Side-chain substitutions in a minibinder for a bleomycin resistance family protein

The target is a bleomycin resistance family protein from Bacteroidaceae.

Target sequence: MTYQNLTPNLMVADVAKTIEYYEKVLGFETIMSVPCDEKLVFAIVQSNNIMLMFQDEQSLKAEYPQLAECDYKAGLTLYIHVDNILSLYEQLKNQARIVKELHTTFYGSQDFVIEDCNNYILTFSQDK

Starting binder sequence: VSREARIDVRFVRDGGMAFWEIVIEGGISLRDIKRLARQFYEERDEAAERIAELAETASDEEVERLVREQTARLEEKLKEAVARAQAS

All structures and binding outcomes here are computer predictions, not measurements.

The first trial makes the substitutions I24T/E25F in the binder's second strand. I24 packs against target M32 and shares backbone hydrogen bonding with target S33, while E25 rests on target P35. The pair is predicted to be harmful, and the starting design remains the baseline. The variant has no reliable docked position, so its contacts cannot be read. A smaller, more polar residue at 24 may cover the methionine poorly, but the phenylalanine could also be responsible.

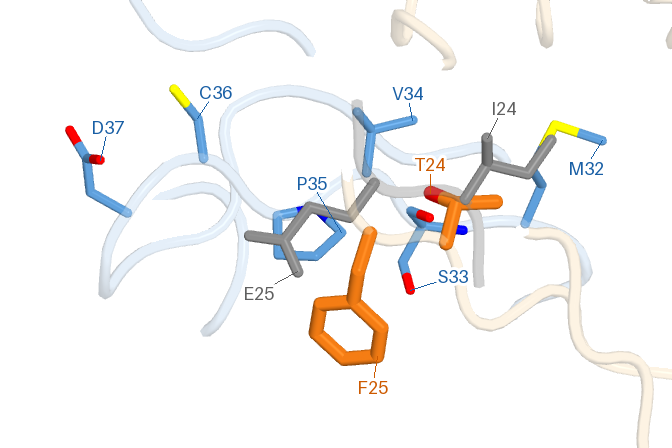
I24T/E25F, overlaid on the baseline pose near target M32, S33 and P35, with old side chains in gray, new ones in orange and target residues in blue. Only one of the repeated predictions is pictured each time, with dashes for its possible hydrogen bonds; the description keeps to bonds found in a majority of the models.

Trial 2 combines V23A/R38I. V23, in the same strand, lies against target P35; R38, in the binder's first helix, packs on target N5 and hydrogen-bonds to target T7. The calculation disfavors this variant. It cannot be placed on the target with confidence. Alanine offers the proline less surface and isoleucine has no hydrogen-bonding side chain, so either loss might matter.

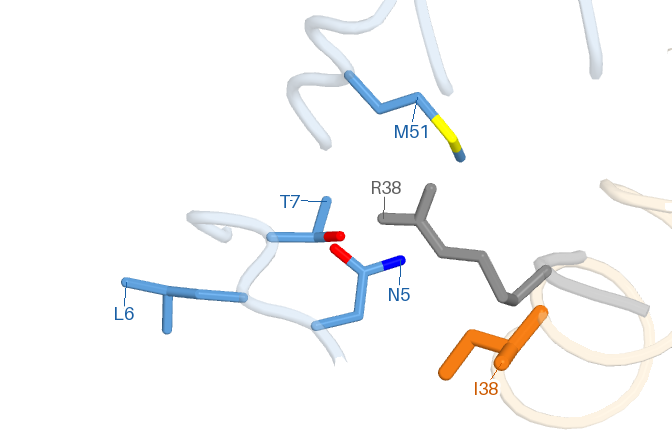
R38I beside target N5, L6, T7 and M51.

Trial 3 tests A37G alone. The methyl group of this helix residue only grazes target M32, I44 and M51. The substitution is predicted to be harmless, though it brings no gain and is not kept. Glycine retains just a faint contact with target I44, which suggests that the alanine contributes little to the interface.

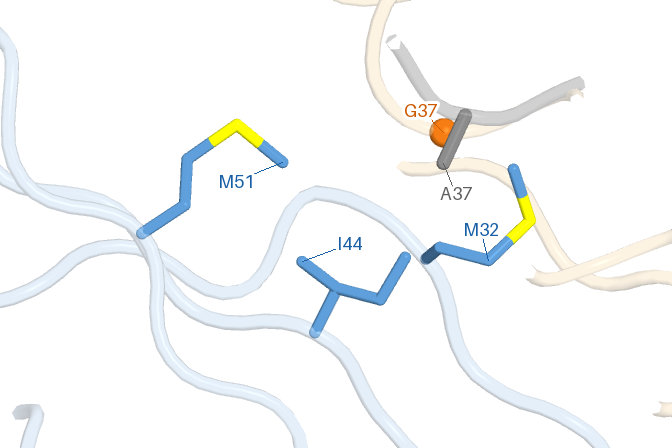
A37G near target M32, I44 and M51.

In trial 4, A37T replaces the same alanine at the edge of those three hydrophobic target residues. The variant is expected to be a stronger binder and becomes the baseline. T37 packs against target M32 and I44. Read alongside the glycine result, this suggests a small space that alanine is too short to fill and that threonine's branched side chain can reach into.

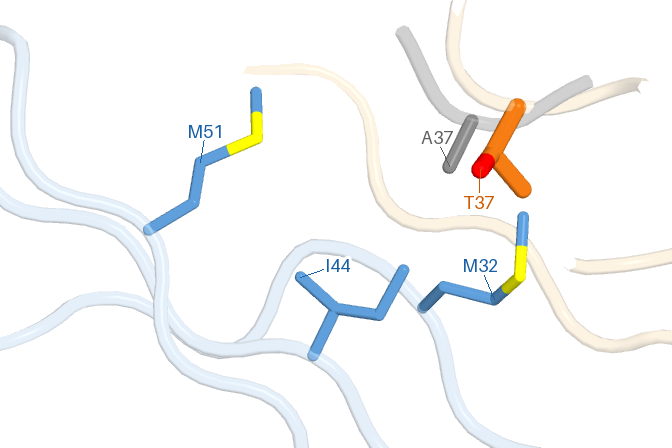
A37T near target M32, I44 and M51.

Trial 5 introduces E21K/E25K in the second strand, where E21 brushes target T30 and I31 and E25 packs on target P35. These substitutions are disfavored by the calculation. K21 makes the same marginal contacts as the glutamate, while K25 largely loses touch with the proline. That lost packing may contribute, as may the reversal of two charges at once.

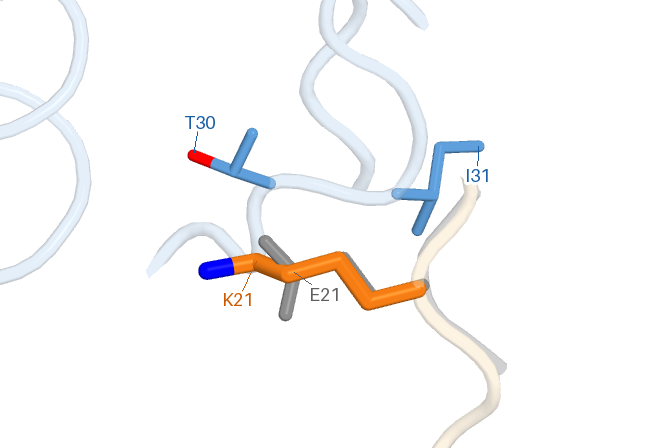
E21K beside target T30 and I31.

Trial 6 makes A18S/I22A. A18 has no lasting contact with the target. I22 packs on target M32, and its backbone hydrogen-bonds to those of target I31 and S33, pairing a binder strand with a target strand. A much weaker binder is expected, and no dependable pose emerges. The loss of the isoleucine side chain is the likelier cause, although this trial cannot separate the two changes.

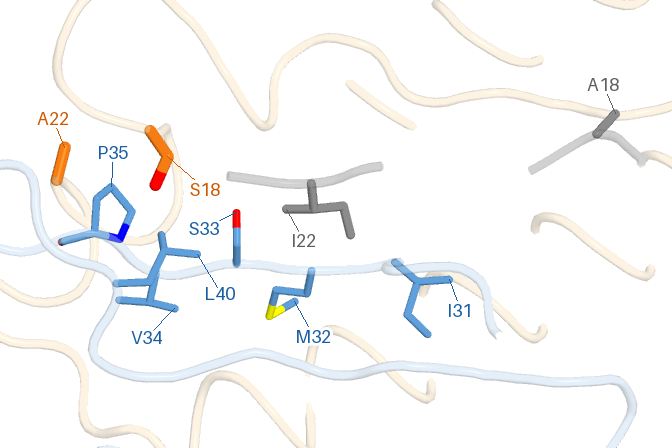
A18S/I22A, overlaid on the baseline pose near target I31, M32 and S33.

Trial 7 pairs F19Y/R38F. In the baseline, F19 lies against target E29 and R38 against target N5. The prediction is that the pair is very harmful. Y19 preserves the contact with E29, F38 shifts onto target T7, M51 and M53, and binder R44 gains packing on target I31. These added contacts do not explain the decline. Removing the positive charge at 38 is one possibility, but the tyrosine hydroxyl is not cleared.

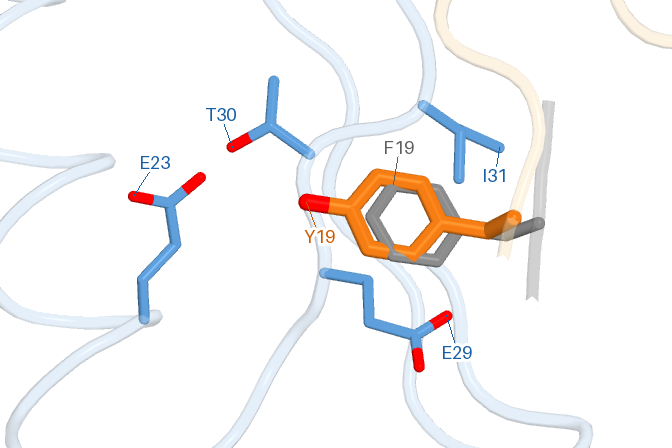
F19Y near target E23, E29, T30 and I31.

Trial 8, I22F/I24L, changes the two isoleucines that pack on target M32 and pair with the target's strand. The calculation strongly disfavors it. Both new residues still touch M32 and keep their backbone hydrogen bonds, and binder R44 again reaches target I31. The likely difference is shape: isoleucine branches at its beta carbon and suits a strand well, whereas phenylalanine and leucine branch farther out and may fit less snugly.

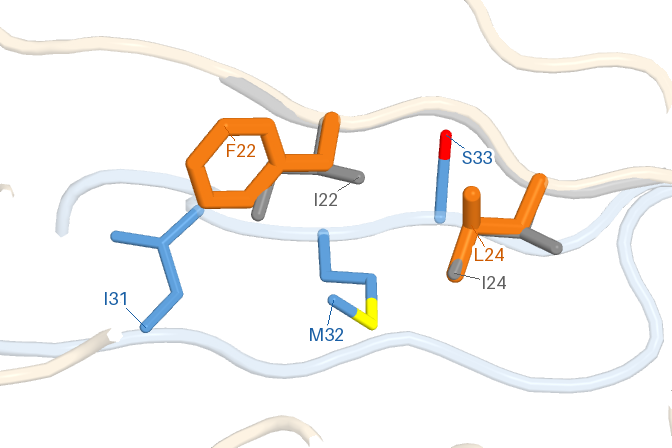
I22F/I24L against target I31, M32 and S33.

The substitutions in trial 9 are E25Q/R44K. E25 packs on target P35, and R44, in the first helix, hydrogen-bonds to target Q46. This variant is expected to bind more weakly than the baseline. Both contacts survive, and K44 adds packing on target I31, so the contacts offer no explanation. The charge of the glutamate or the broad guanidinium group of the arginine may matter in its own right.

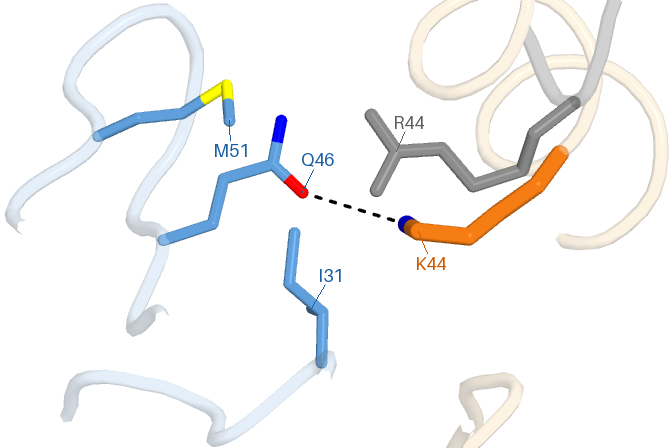
R44K near target I31, Q46 and M51.

Trial 10 makes R6Y/E25D on either side of target P35, which R6 skims from the binder's first strand and E25 packs against from the second. Together they are predicted to be very harmful. Y6 has no persistent target contact, D25 stays on the proline, and binder R44 picks up target I31. Such modest changes leave the size of the effect unexplained. Aspartate's low preference for strands could play a part, as could the loss of the arginine.

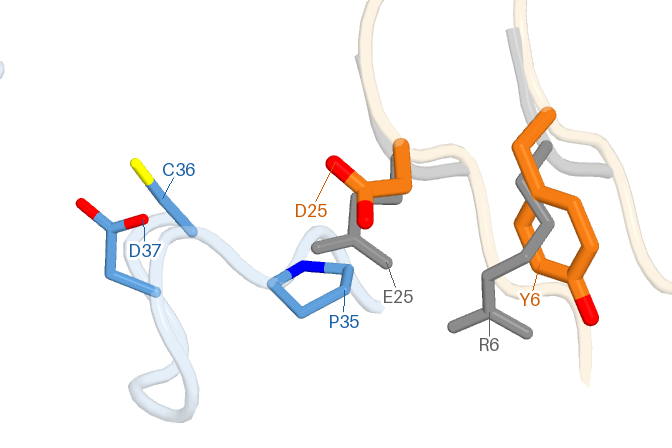
R6Y/E25D near target P35, C36 and D37.

Trial 11 tests V23T/L30F. V23 contacts target P35, while L30, early in the first helix, nestles against target V34, F42 and Q55. The variant is heavily disfavored by the calculation, which finds no convincing bound arrangement. A rigid aromatic ring may be too bulky for the leucine's site, and threonine puts a hydroxyl where valine offered a methyl group. Neither can be blamed alone.

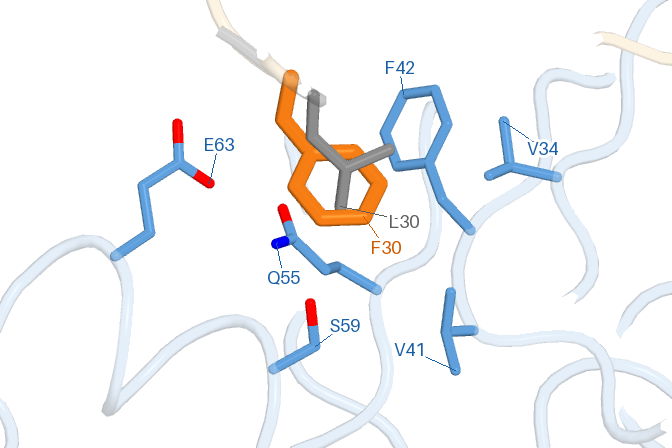
L30F among target V34, F42, Q55 and E63.

Trial 12 brings together M17R/R38K. M17, in the second strand, packs on target E29, and R38 packs on target N5. The pair is predicted to be helpful, and both substitutions join A37T in the baseline. R17 keeps the E29 contact and adds a hydrogen bond to the backbone of target F28. K38 only brushes target Q4 and N5, and binder T37 loses its packing on target I44. The new hydrogen bond, with a positive charge beside an acidic target residue, is a plausible source of the gain, but the lysine may share the credit.

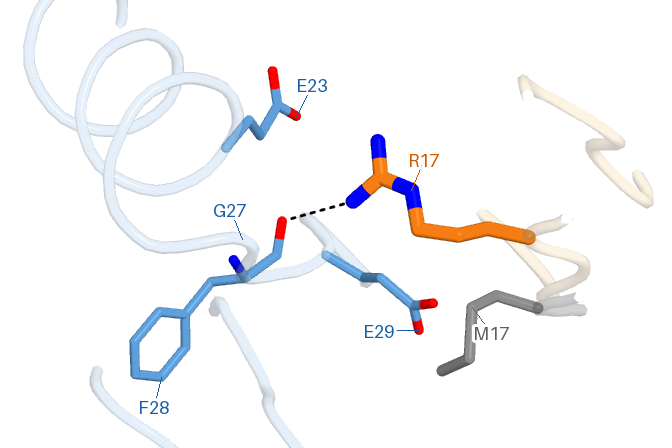
M17R near target E23, G27, F28 and E29.

Trial 13 makes I22A by itself, at the residue that packs on target M32 and pairs with the backbone of target I31 and S33. The result is expected to be a far weaker binder, and the model cannot settle on a pose. This change alone could therefore account for trial 6. Alanine can form the same backbone hydrogen bonds, so the isoleucine side chain probably supplies packing and strand stability that the pairing depends on.

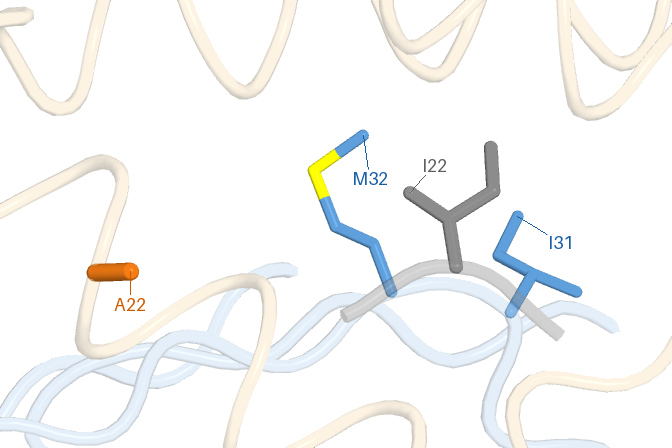
I22A, overlaid on the baseline pose beside target I31 and M32.

Trial 14 combines E21M/R44E. E21 has only glancing contact with target T30 and I31, and R44 hydrogen-bonds to target Q46. The calculation disfavors the combination. M21 packs on target I31 and binder T37 regains target I44, but E44 makes no stable contact. The lost hydrogen bond and reversed charge at 44 may outweigh the added packing.

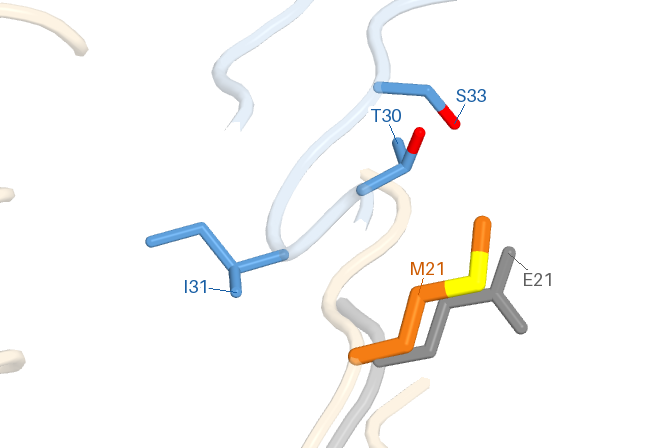
E21M beside target T30, I31 and S33.

In trial 15, Y41R replaces a helix tyrosine that lies across target I31, I44 and M51. This substitution is predicted to be harmful. R41 keeps only the M51 contact. Elsewhere, binder T37 packs on target I44, and binder R44 gains a salt bridge to target E29 and packing on target I31, yet these do not compensate. The hydrophobic patch appears better served by a broad aromatic ring than by a flexible, charged chain.

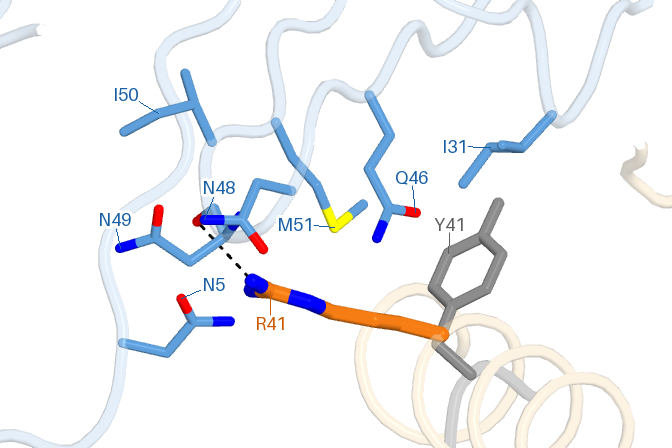
Y41R near target I31, Q46 and M51.

Trial 16 makes E21H/F40W. E21 is still only just in reach of target T30 and I31, and F40, in the first helix, grazes target M32. The calculation favors the variant, and both substitutions are carried forward. H21 packs on target T30, I31 and M32 and hydrogen-bonds to target S33. W40 has no consistent target contact, and binder I24 loses its packing on M32. Histidine, with a ring that can both pack and hydrogen-bond, seems the likelier contributor, although tryptophan might help from within the binder's fold.

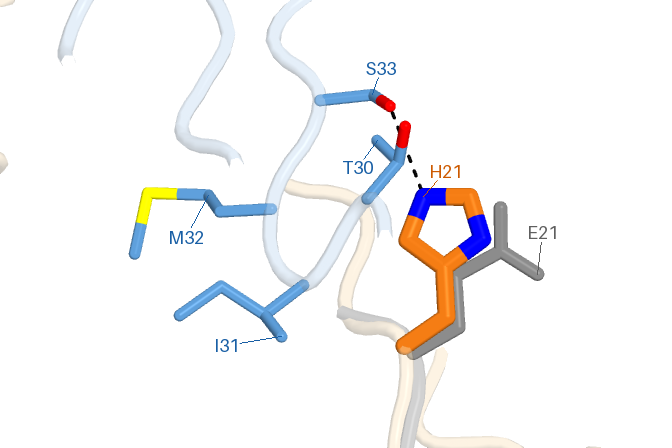
E21H against target T30, I31, M32 and S33.

Trial 17 tests W20F/R44A. W20, in the second strand, lightly touches target I31, while R44 holds its hydrogen bond to target Q46. A weaker binder is expected. F20 makes only faint contacts with target T30 and I31, and A44 no longer reaches the target. Binder H21 loses target I31 as binder I24 recovers target M32. The missing bond to Q46 may be part of the cost, as may the smaller ring at 20.

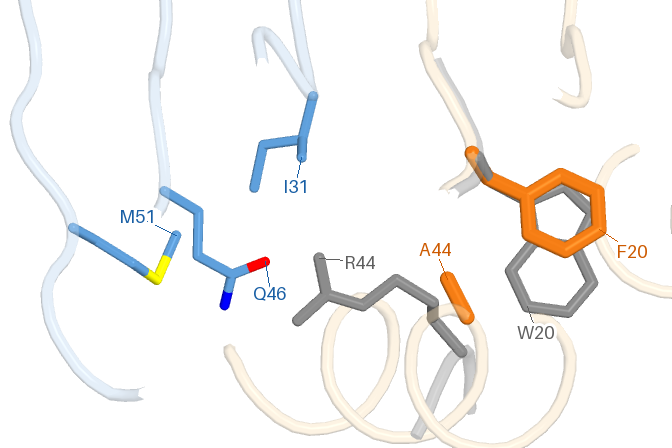
W20F/R44A near target I31, Q46 and M51.

Trial 18 applies E25D/R44P to the residues that contact target P35 and Q46, respectively. The pair is strongly disfavored by the calculation. D25 stays on the proline, but P44 has no steady target contact. Binder I24 and W40 gain packing on target M32, while binder H21 loses target I31 and binder I33 loses target V34. Proline lacks a backbone amide hydrogen and may distort the helix. However, E25D also appears in the large decline of trial 10, so it remains a suspect.

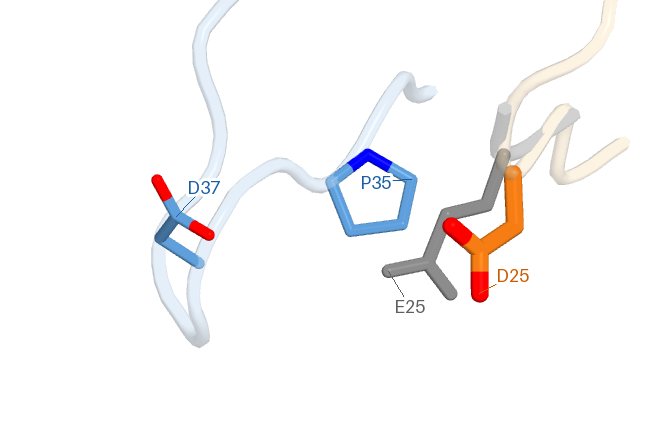
E25D beside target P35 and D37.

Trial 19 is D45N. This helix aspartate hydrogen-bonds to target Q46 in the starting design but has no regular target contact in the baseline. The substitution is predicted to be very harmful and is not kept. N45 is likewise out of contact, and binder R17 loses its hydrogen bond to the backbone of target F28. The negative charge may help position nearby binder side chains, but the contacts do not fully explain so large an effect.

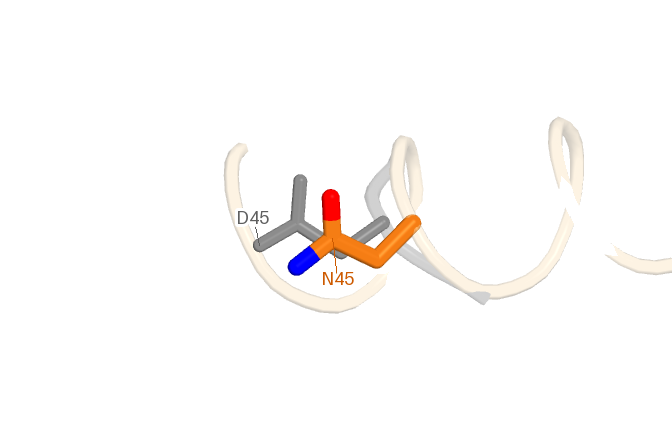
D45N, with no target residue near enough to be shown.

The best design is the one from trial 16, carrying M17R/E21H/A37T/R38K/F40W. It is expected to be a much stronger binder than the starting design, and its interface is modelled with confidence.

Final binder sequence: VSREARIDVRFVRDGGRAFWHIVIEGGISLRDIKRLTKQWYEERDEAAERIAELAETASDEEVERLVREQTARLEEKLKEAVARAQAS

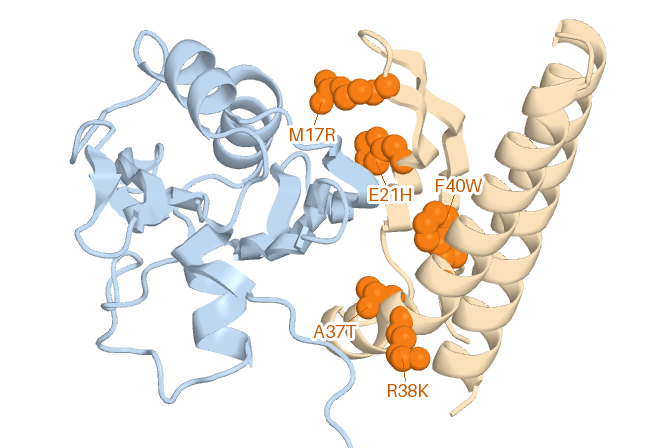
The final complex, with the target in pale blue, the binder in pale orange and the side chains that differ from the start as orange spheres.

For this target, the predictions favor a binder strand paired with the backbone of target I31 and S33. Binder position 22 needs a substantial hydrophobic side chain over target M32, with isoleucine the best of those tried, and the favored designs all keep isoleucine at 24. Along the same strand, they favor arginine at 17, which reaches the backbone of target G27 and F28 in the final model, and histidine at 21, though each arrives with a second substitution. Binder F19 covers target E29, and binder V23 and E25 cover target P35.

From the binder's helix, the predictions favor aliphatic L30 and I33 against the target surface formed by M32, V34 and F42, and aromatic Y41 over target I31 and M51. Threonine is preferred to alanine or glycine at binder position 37, although its packing does not persist in the final model. Long basic side chains supply the polar contacts: binder R31 and K34 form salt bridges with target E63, K34 also hydrogen-bonds to target Q55, and binder R44 hydrogen-bonds to target Q46.

The clearest substitutions to avoid are I22A, Y41R and D45N, each disfavored on its own. Replacing binder V23, E25, L30 or R44, or putting a hydrophobic residue at 38, also fares poorly in the predictions, but only paired substitutions support that caution. Additional contacts alone do not ensure a better predicted binder.